Researcher: A phenylalanine on one of the target's strands is the distinctive residue of this site. The target is a DUF6916 domain-containing protein from Pseudonocardiales, possibly just one domain of it, and the binder is a nanobody.

The target sequence is: MSPLPERSDYKYSVGKAFTATRGKDTYQLRLVRISDVTGAIAKQRELSFMLIFDVGGASPMPDGIYTVRRFGVRTHALFMSGIGSPRSMQALMNRSV

The starting nanobody is: QVQLQESGGGLVQAGGSLRLSCAASGTTSSIAAMGWYRQAPGKERELVAGITSGGIIHYADSVKSRFTISRDNAKNTVYLQMNSLKPEDTAVYYCAAVDLSDDPTDYWGQGTQVTVSS

Co-folded model of the target and the binder:
Amino acid sequence: MSPLPERSDYKYSVGKAFTATRGKDTYQLRLVRISDVTGAIAKQRELSFMLIFDVGGASPMPDGIYTVRRFGVRTHALFMSGIGSPRSMQALMNRSV
Amino acid sequence: QVQLQESGGGLVQAGGSLRLSCAASGTTSSIAAMGWYRQAPGKERELVAGITSGGIIHYADSVKSRFTISRDNAKNTVYLQMNSLKPEDTAVYYCAAVDLSDDPTDYWGQGTQVTVSS
């Protein structure tokens, strides 16, 4: 059973490095910020949030499902997609209860 | 070790519907997410939709409101209901699973062809 991603899993890692892997592909990431989800109310912010990453290196990171890791942080499978800039990716956690 | 079996592809007229299925078998307890990618000839494989074990759902912008992903937890099966199909949806659709065991591994199905005629 994989744990669900929560805002508290990431809030102390803003500015820090992560890796994203998908099969043999590995991308170096930096967590730039944690943003609110449009329409989320304050009660939902722990479970509804957006992670914004910068992607290192020259290769573009395709949209996909990635294993995202950092030592001391629970590992999650995250859906990651580009957000219009050449090296920015988002992972959206938007749980409707 | 996980095995993925897709089914449900075929030929359909524009505006029609198809439902894809992907059954996961084997050691499935550490599967954290399942989803669908597609690849048209000469194009890169692209994410279409995904669902985590905790129920978080993601759709590509190009398929939002037309496609619905769902999961039958008892059968370890994910479904992709594809409505209002367009010729640009023509592709081989691949099921993928992300396993978060000690050595994280992605599993892929063999793919199922979807062809949408105009």
């Amino acid at each position: 059973m994989s744990p669900l991603p929560e805002r508290s899993d990431y809030k102390y890692s803003v500015g820090k490095a992560f890796t994203a892997t998908r099969g043999k592909d590995t991308y170096q990431l930096r967590l730039v910020r944690i943003s609110d989800v449009t329409g989320a109310i304050a009660k939902q912010r722990e479970l509804s949030f957006m992670l914004i990453f910068d992607v290192g290196g020259a290769s573009p990171m395709p949209d996909g499902i990635y294993t995202v890791r950092r030592f001391g942080v629970r590992t999650h499978a995250l859906f990651m997609s580009g957000i219009g800039s050449p090296r920015s990716m988002q992972a959206l956690m938007n749980r409707s209860v | 070790q996980v095995q993925l079996q897709e089914s449900g592809g075929g030929l359909v007229q524009a505006g029609g519907s198809l439902r894809l299925s992907c059954a996961a078998s084997g050691t499935t307890s550490s599967i954290a997410a399942m989803g669908w990618y597609r690849q048209a000839p000469g194009k890169e494989r692209e994410l279409v939709a995904g669902i985590t074990s905790g129920g978080i759902i993601h759709y590509a912008d190009s398929v939002k409101s037309r496609f619905t992903i769902s999961r039958d937890n008892a059968k370890n099966t994910v479904y992709l209901q594809m409505n209002s199909l367009k010729p640009e949806d023509t592709a081989v659709y691949y099921c993928a699973a992300v396993d978060l065991s000690d050595d994280p591994t992605d599993y892929w199905g063999q793919g199922t062809q979807v062809t949408v005629s105009s």

How do they meet?

Modeller: All the structures and outcomes here come from computation, not experiment. Numbering each chain sequentially, with no antibody scheme, that phenylalanine is F79, and the binder's CDR2 gathers around it. Framework residues Y37 and L47 cover the target's G64 and I65, while CDR3 reaches from target R22 to H76.

Researcher: Take L to Q at position 100, in CDR3. How does predicted affinity change?

Modeller: Predicted affinity falls sharply. The binder's L100 rests against target T67, T75 and H76, and with glutamine no reliable binding pose emerges. That patch probably needs a nonpolar partner.

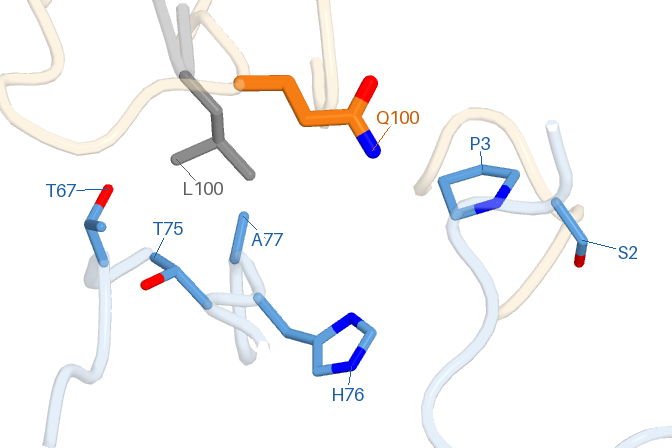
L to Q at position 100 near target T67, T75 and H76, with the old side chain gray, the new one orange and target residues blue. These views use one predicted model apiece and draw its polar contacts as dashes; the text goes by what most predictions agree on, which may be fewer bonds.

Researcher: Does D to P at position 103, also in CDR3, help or hurt?

Modeller: It is predicted to help, and this design becomes the reference. Neither residue keeps a steady contact with the target. Proline may stiffen the loop, or losing the charge may matter; the contacts cannot tell us.

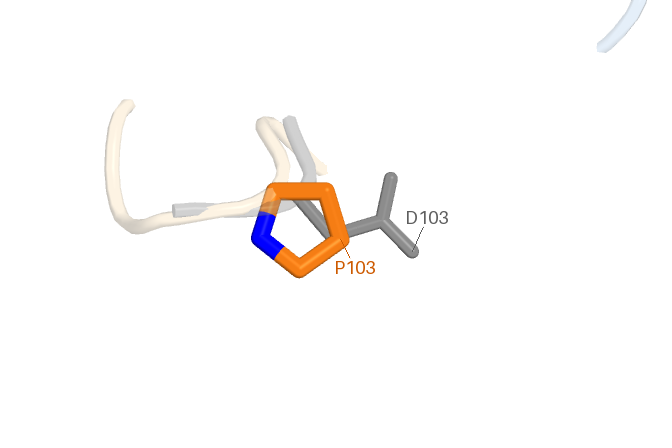
D to P at position 103, with no target residue close enough to draw.

Researcher: Does I to M at position 56, in CDR2, gain or lose affinity against that reference?

Modeller: Neither, by prediction, so isoleucine stays. It touches target F79, M93 and R95, whereas methionine keeps M93 and R95 but lets go of F79. This position seems to tolerate another hydrophobic shape.

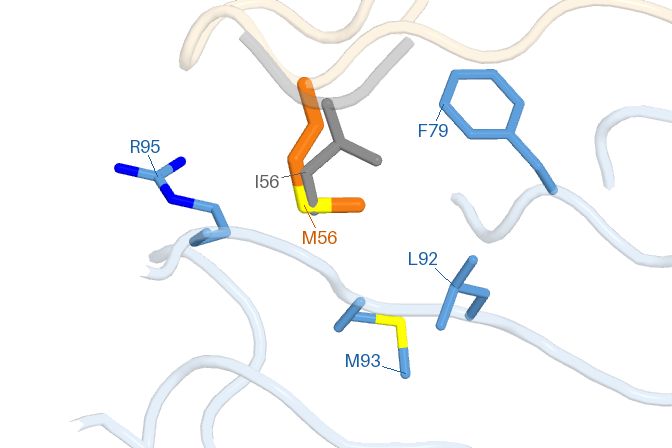
I to M at position 56, with target F79, M93 and R95.

Researcher: What follows from G to R at position 50, in CDR2?

Modeller: Predicted affinity drops steeply. The glycine only grazes target F79, and the arginine design has no dependable pose. There is probably no room for a long, charged side chain so near the ring.

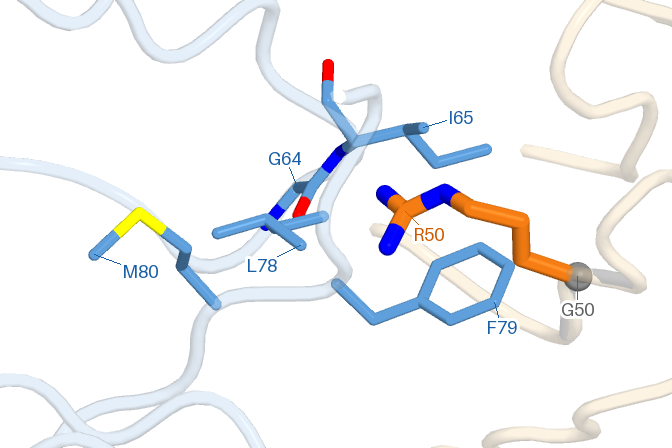
G to R at position 50, laid onto the earlier design's pose, with target I65 and F79.

Researcher: Is G to R at position 54, further along CDR2, a help or a hindrance?

Modeller: It hurts predicted binding. Glycine brushes target L4 and R95, and arginine settles against L4. But binder Y37 loses its hydrogen bond to target R22, while binder L47 and I56 lose target D63 and M93 respectively. The new contact seems to cost fit elsewhere.

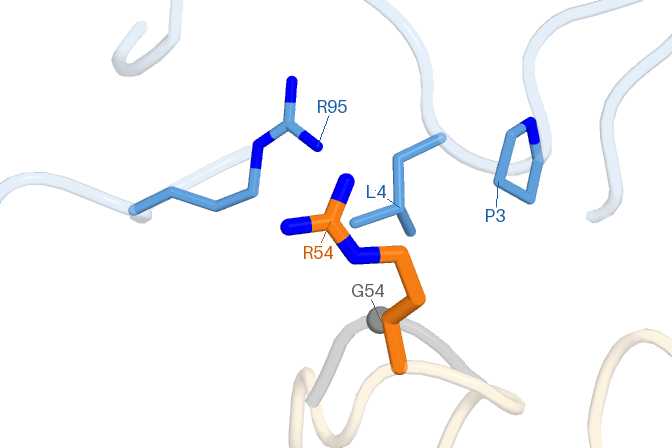
G to R at position 54, with target P3, L4 and R95.

Researcher: Is affinity gained or lost with V to P at position 98, in CDR3?

Modeller: The prediction is a heavy loss. Valine sits against target I65 and A77, a good hydrophobic match, and proline leaves the complex without a convincing pose. Its ring and missing amide hydrogen may distort the base of CDR3.

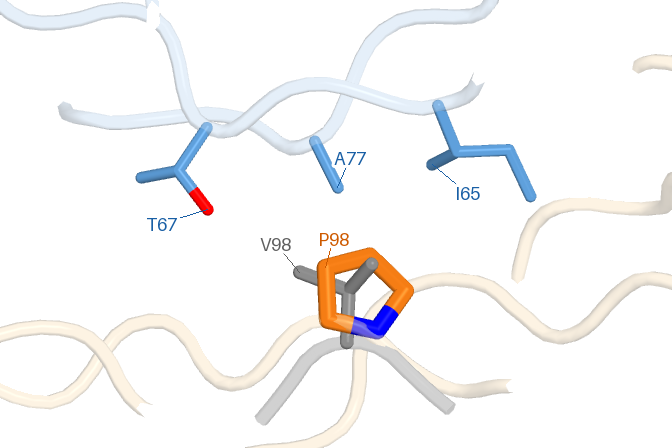
V to P at position 98, with target I65, T67 and A77.

Researcher: Describe the effect of A to H at position 32, in CDR1.

Modeller: Predicted affinity falls. Alanine lightly touches target S2 and A77, and histidine is just as loosely placed beside P3 and A77. The extra bulk earns no firm contact, though that alone does not explain the decline.

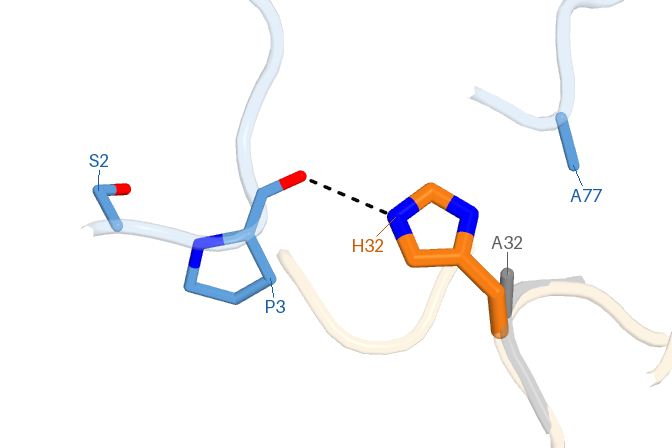
A to H at position 32, with target S2, P3 and A77.

Researcher: Does I to Y at position 51, in CDR2, help or hurt?

Modeller: It is expected to hurt. Both residues only skim target F79, but with tyrosine, binder I56 loses contact with target R95. The larger side chain may shift CDR2.

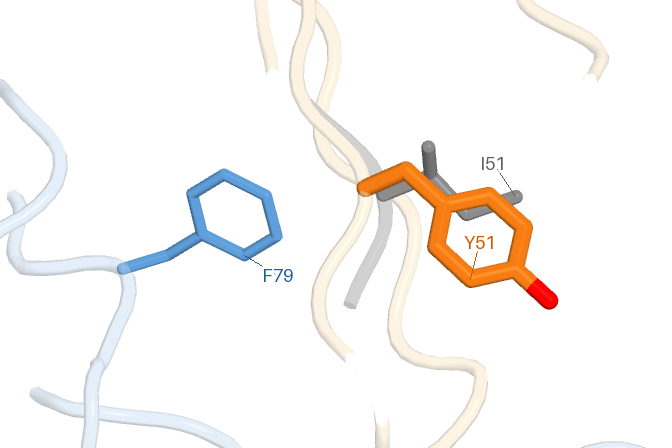
I to Y at position 51, with target F79.

Researcher: Does D to E at position 106, in CDR3, gain or lose?

Modeller: It loses a great deal of predicted affinity. Aspartate lies against target R22 and hydrogen-bonds to the backbone of G23. Glutamate gives no trustworthy pose despite having the same charge, which suggests that reach matters.

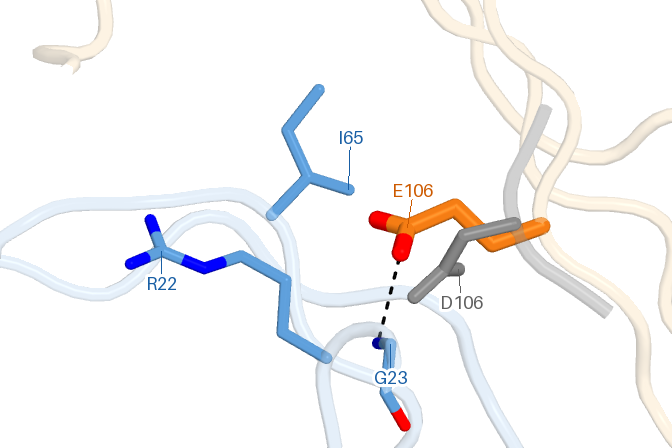
D to E at position 106, with target R22, G23 and I65.

Researcher: And what does D to T at position 106 do?

Modeller: Predicted affinity falls sharply again. Threonine makes only glancing contact with target R22 and G23, the hydrogen bond is gone, and binder I56 slips off target F79. Taken together, these mutations suggest that the spot wants a short side chain with a carboxylate.

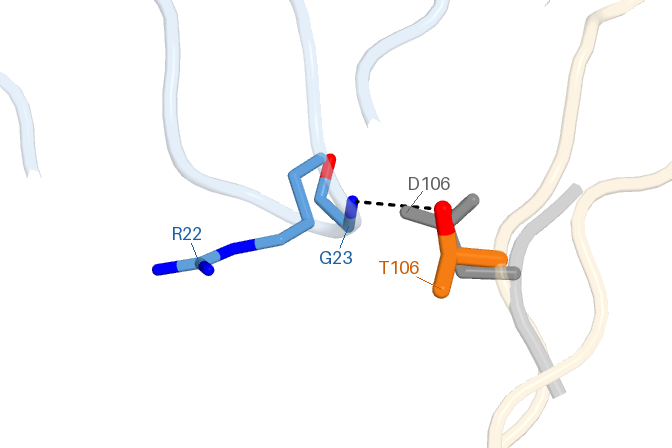
D to T at position 106, with target R22 and G23.

Researcher: Does P to K at position 104, in CDR3, help or hurt?

Modeller: It hurts in the prediction. Proline leans on target T67 and R69, while lysine merely brushes T21, G23 and K24. Binder P103 now meets target T67, and the backbone of binder G54 hydrogen-bonds to target R95. However, binder Y37 loses both its packing and its hydrogen bond with target R22, and binder I56 loses target F79. Proline probably holds the loop in a better position.

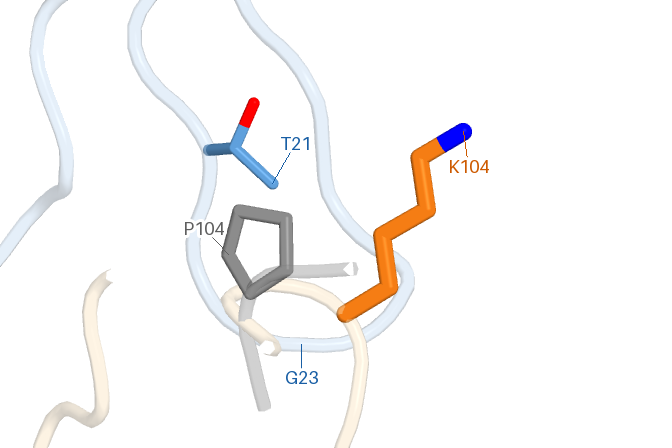
P to K at position 104, with the old binder laid onto the new pose beside target T21 and G23.

Researcher: Is G to N at position 35, in CDR1, a gain or a loss?

Modeller: A large predicted loss. Glycine just reaches target I65, and with asparagine the binder finds no reliable placement. A polar side chain probably crowds that hydrophobic surface.

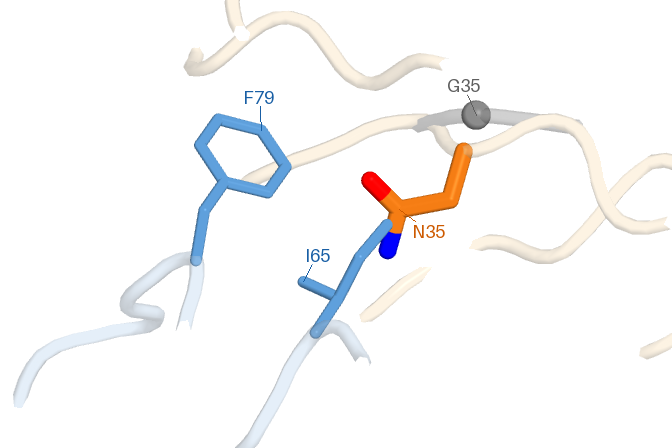
G to N at position 35, laid onto the earlier design's pose, with target I65 and F79.

Researcher: What change comes from I to M at position 51?

Modeller: Predicted affinity falls. Methionine grazes target F79 as isoleucine does, but binder I56 loses its own contact with that ring. As with tyrosine, the effect looks indirect, through the shape of CDR2.

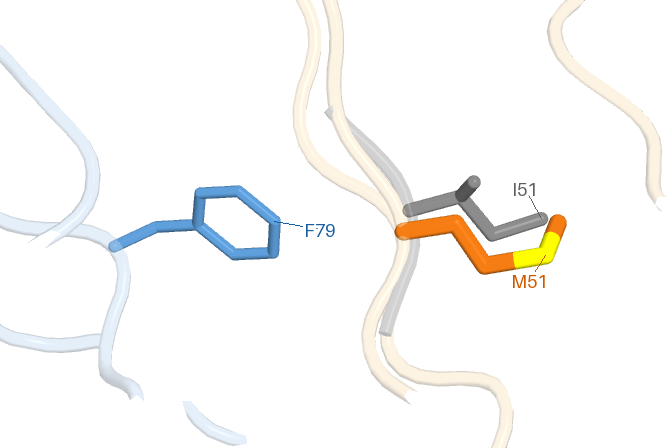
I to M at position 51, with target F79.

Researcher: Does the neighbouring mutation, T to S at position 52, help or hurt?

Modeller: It helps predicted binding, and this design, still carrying P103, is the new reference. Serine keeps threonine's contact with target F79, and binder A33 now meets the ring too. Removing a methyl group may let F79 nestle closer to CDR1.

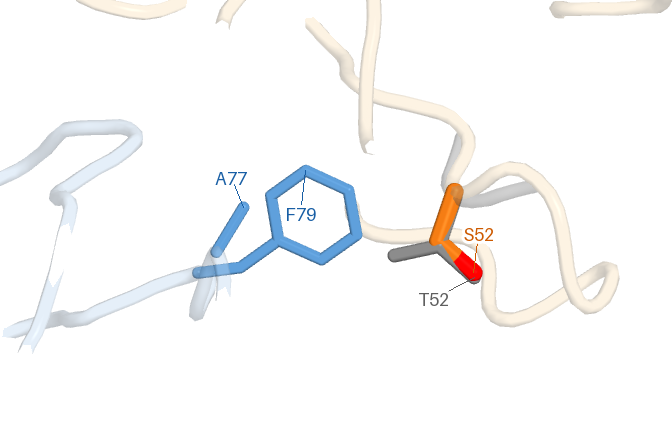
T to S at position 52, with target A77 and F79.

Researcher: Does D to R at position 102, in CDR3, gain or lose affinity?

Modeller: It gains predicted affinity, so R102 joins the reference. Neither side chain has a lasting contact with the target, which leaves the gain unexplained. Loop shape or overall charge could contribute.

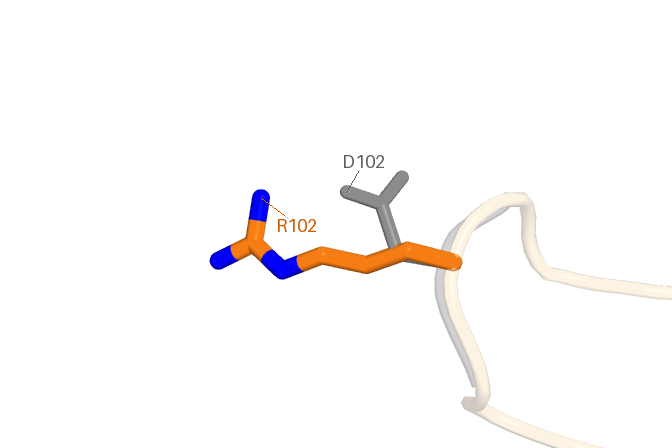
D to R at position 102, with no target residue close enough to draw.

Researcher: How does I to L at position 51 fare?

Modeller: Predicted affinity holds about steady, and the reference keeps isoleucine. Both residues skim target F79. Since tyrosine and methionine do worse, a compact, branched hydrophobic residue seems to support CDR2 best.

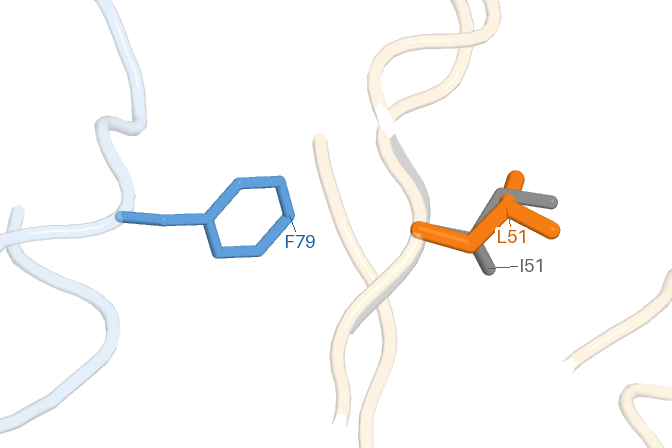
I to L at position 51, with target F79.

Researcher: Which design is best overall?

Modeller: The one combining T to S at position 52, D to R at position 102 and D to P at position 103. It is predicted to bind far better than the start, with a confidently modelled interface.

Its sequence is: QVQLQESGGGLVQAGGSLRLSCAASGTTSSIAAMGWYRQAPGKERELVAGISSGGIIHYADSVKSRFTISRDNAKNTVYLQMNSLKPEDTAVYYCAAVDLSRPPTDYWGQGTQVTVSS

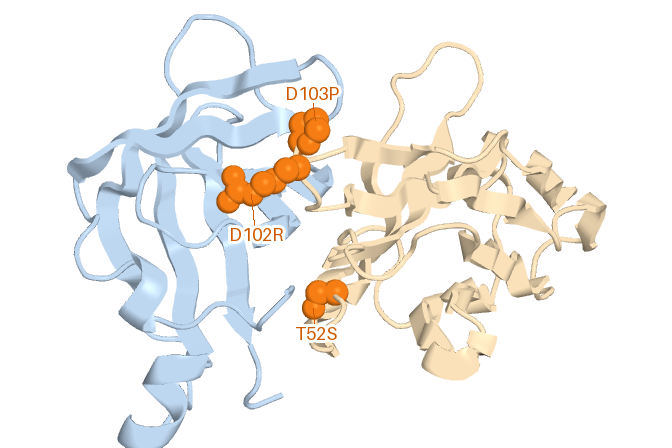
The final complex, with the target pale blue, the binder pale orange and the side chains that differ from the start as orange spheres.

Researcher: So what does this target want from a binder?

Modeller: The predictions favor a snug surround for target F79, formed by the binder's small A33 and S52 together with I56 and H58. They favor hydrophobic V98 against target I65 and A77, L100 against target T67, T75 and H76, and P104 beside target T67 and R69.

The binder's short, acidic D106 suits target R22 and G23. Framework Y37 hydrogen-bonds to target R22 and the backbone of I65, and L47 covers target D63 to I65, though neither binder residue is varied here. Away from the contacts, arginine at binder position 102 and proline at 103 are preferred to aspartate.

On the binder, the predictions argue against enlarging A32 or glycines 35, 50 and 54, placing tyrosine or methionine at 51, proline at 98, glutamine at 100 or lysine at 104, and replacing D106, even with glutamate.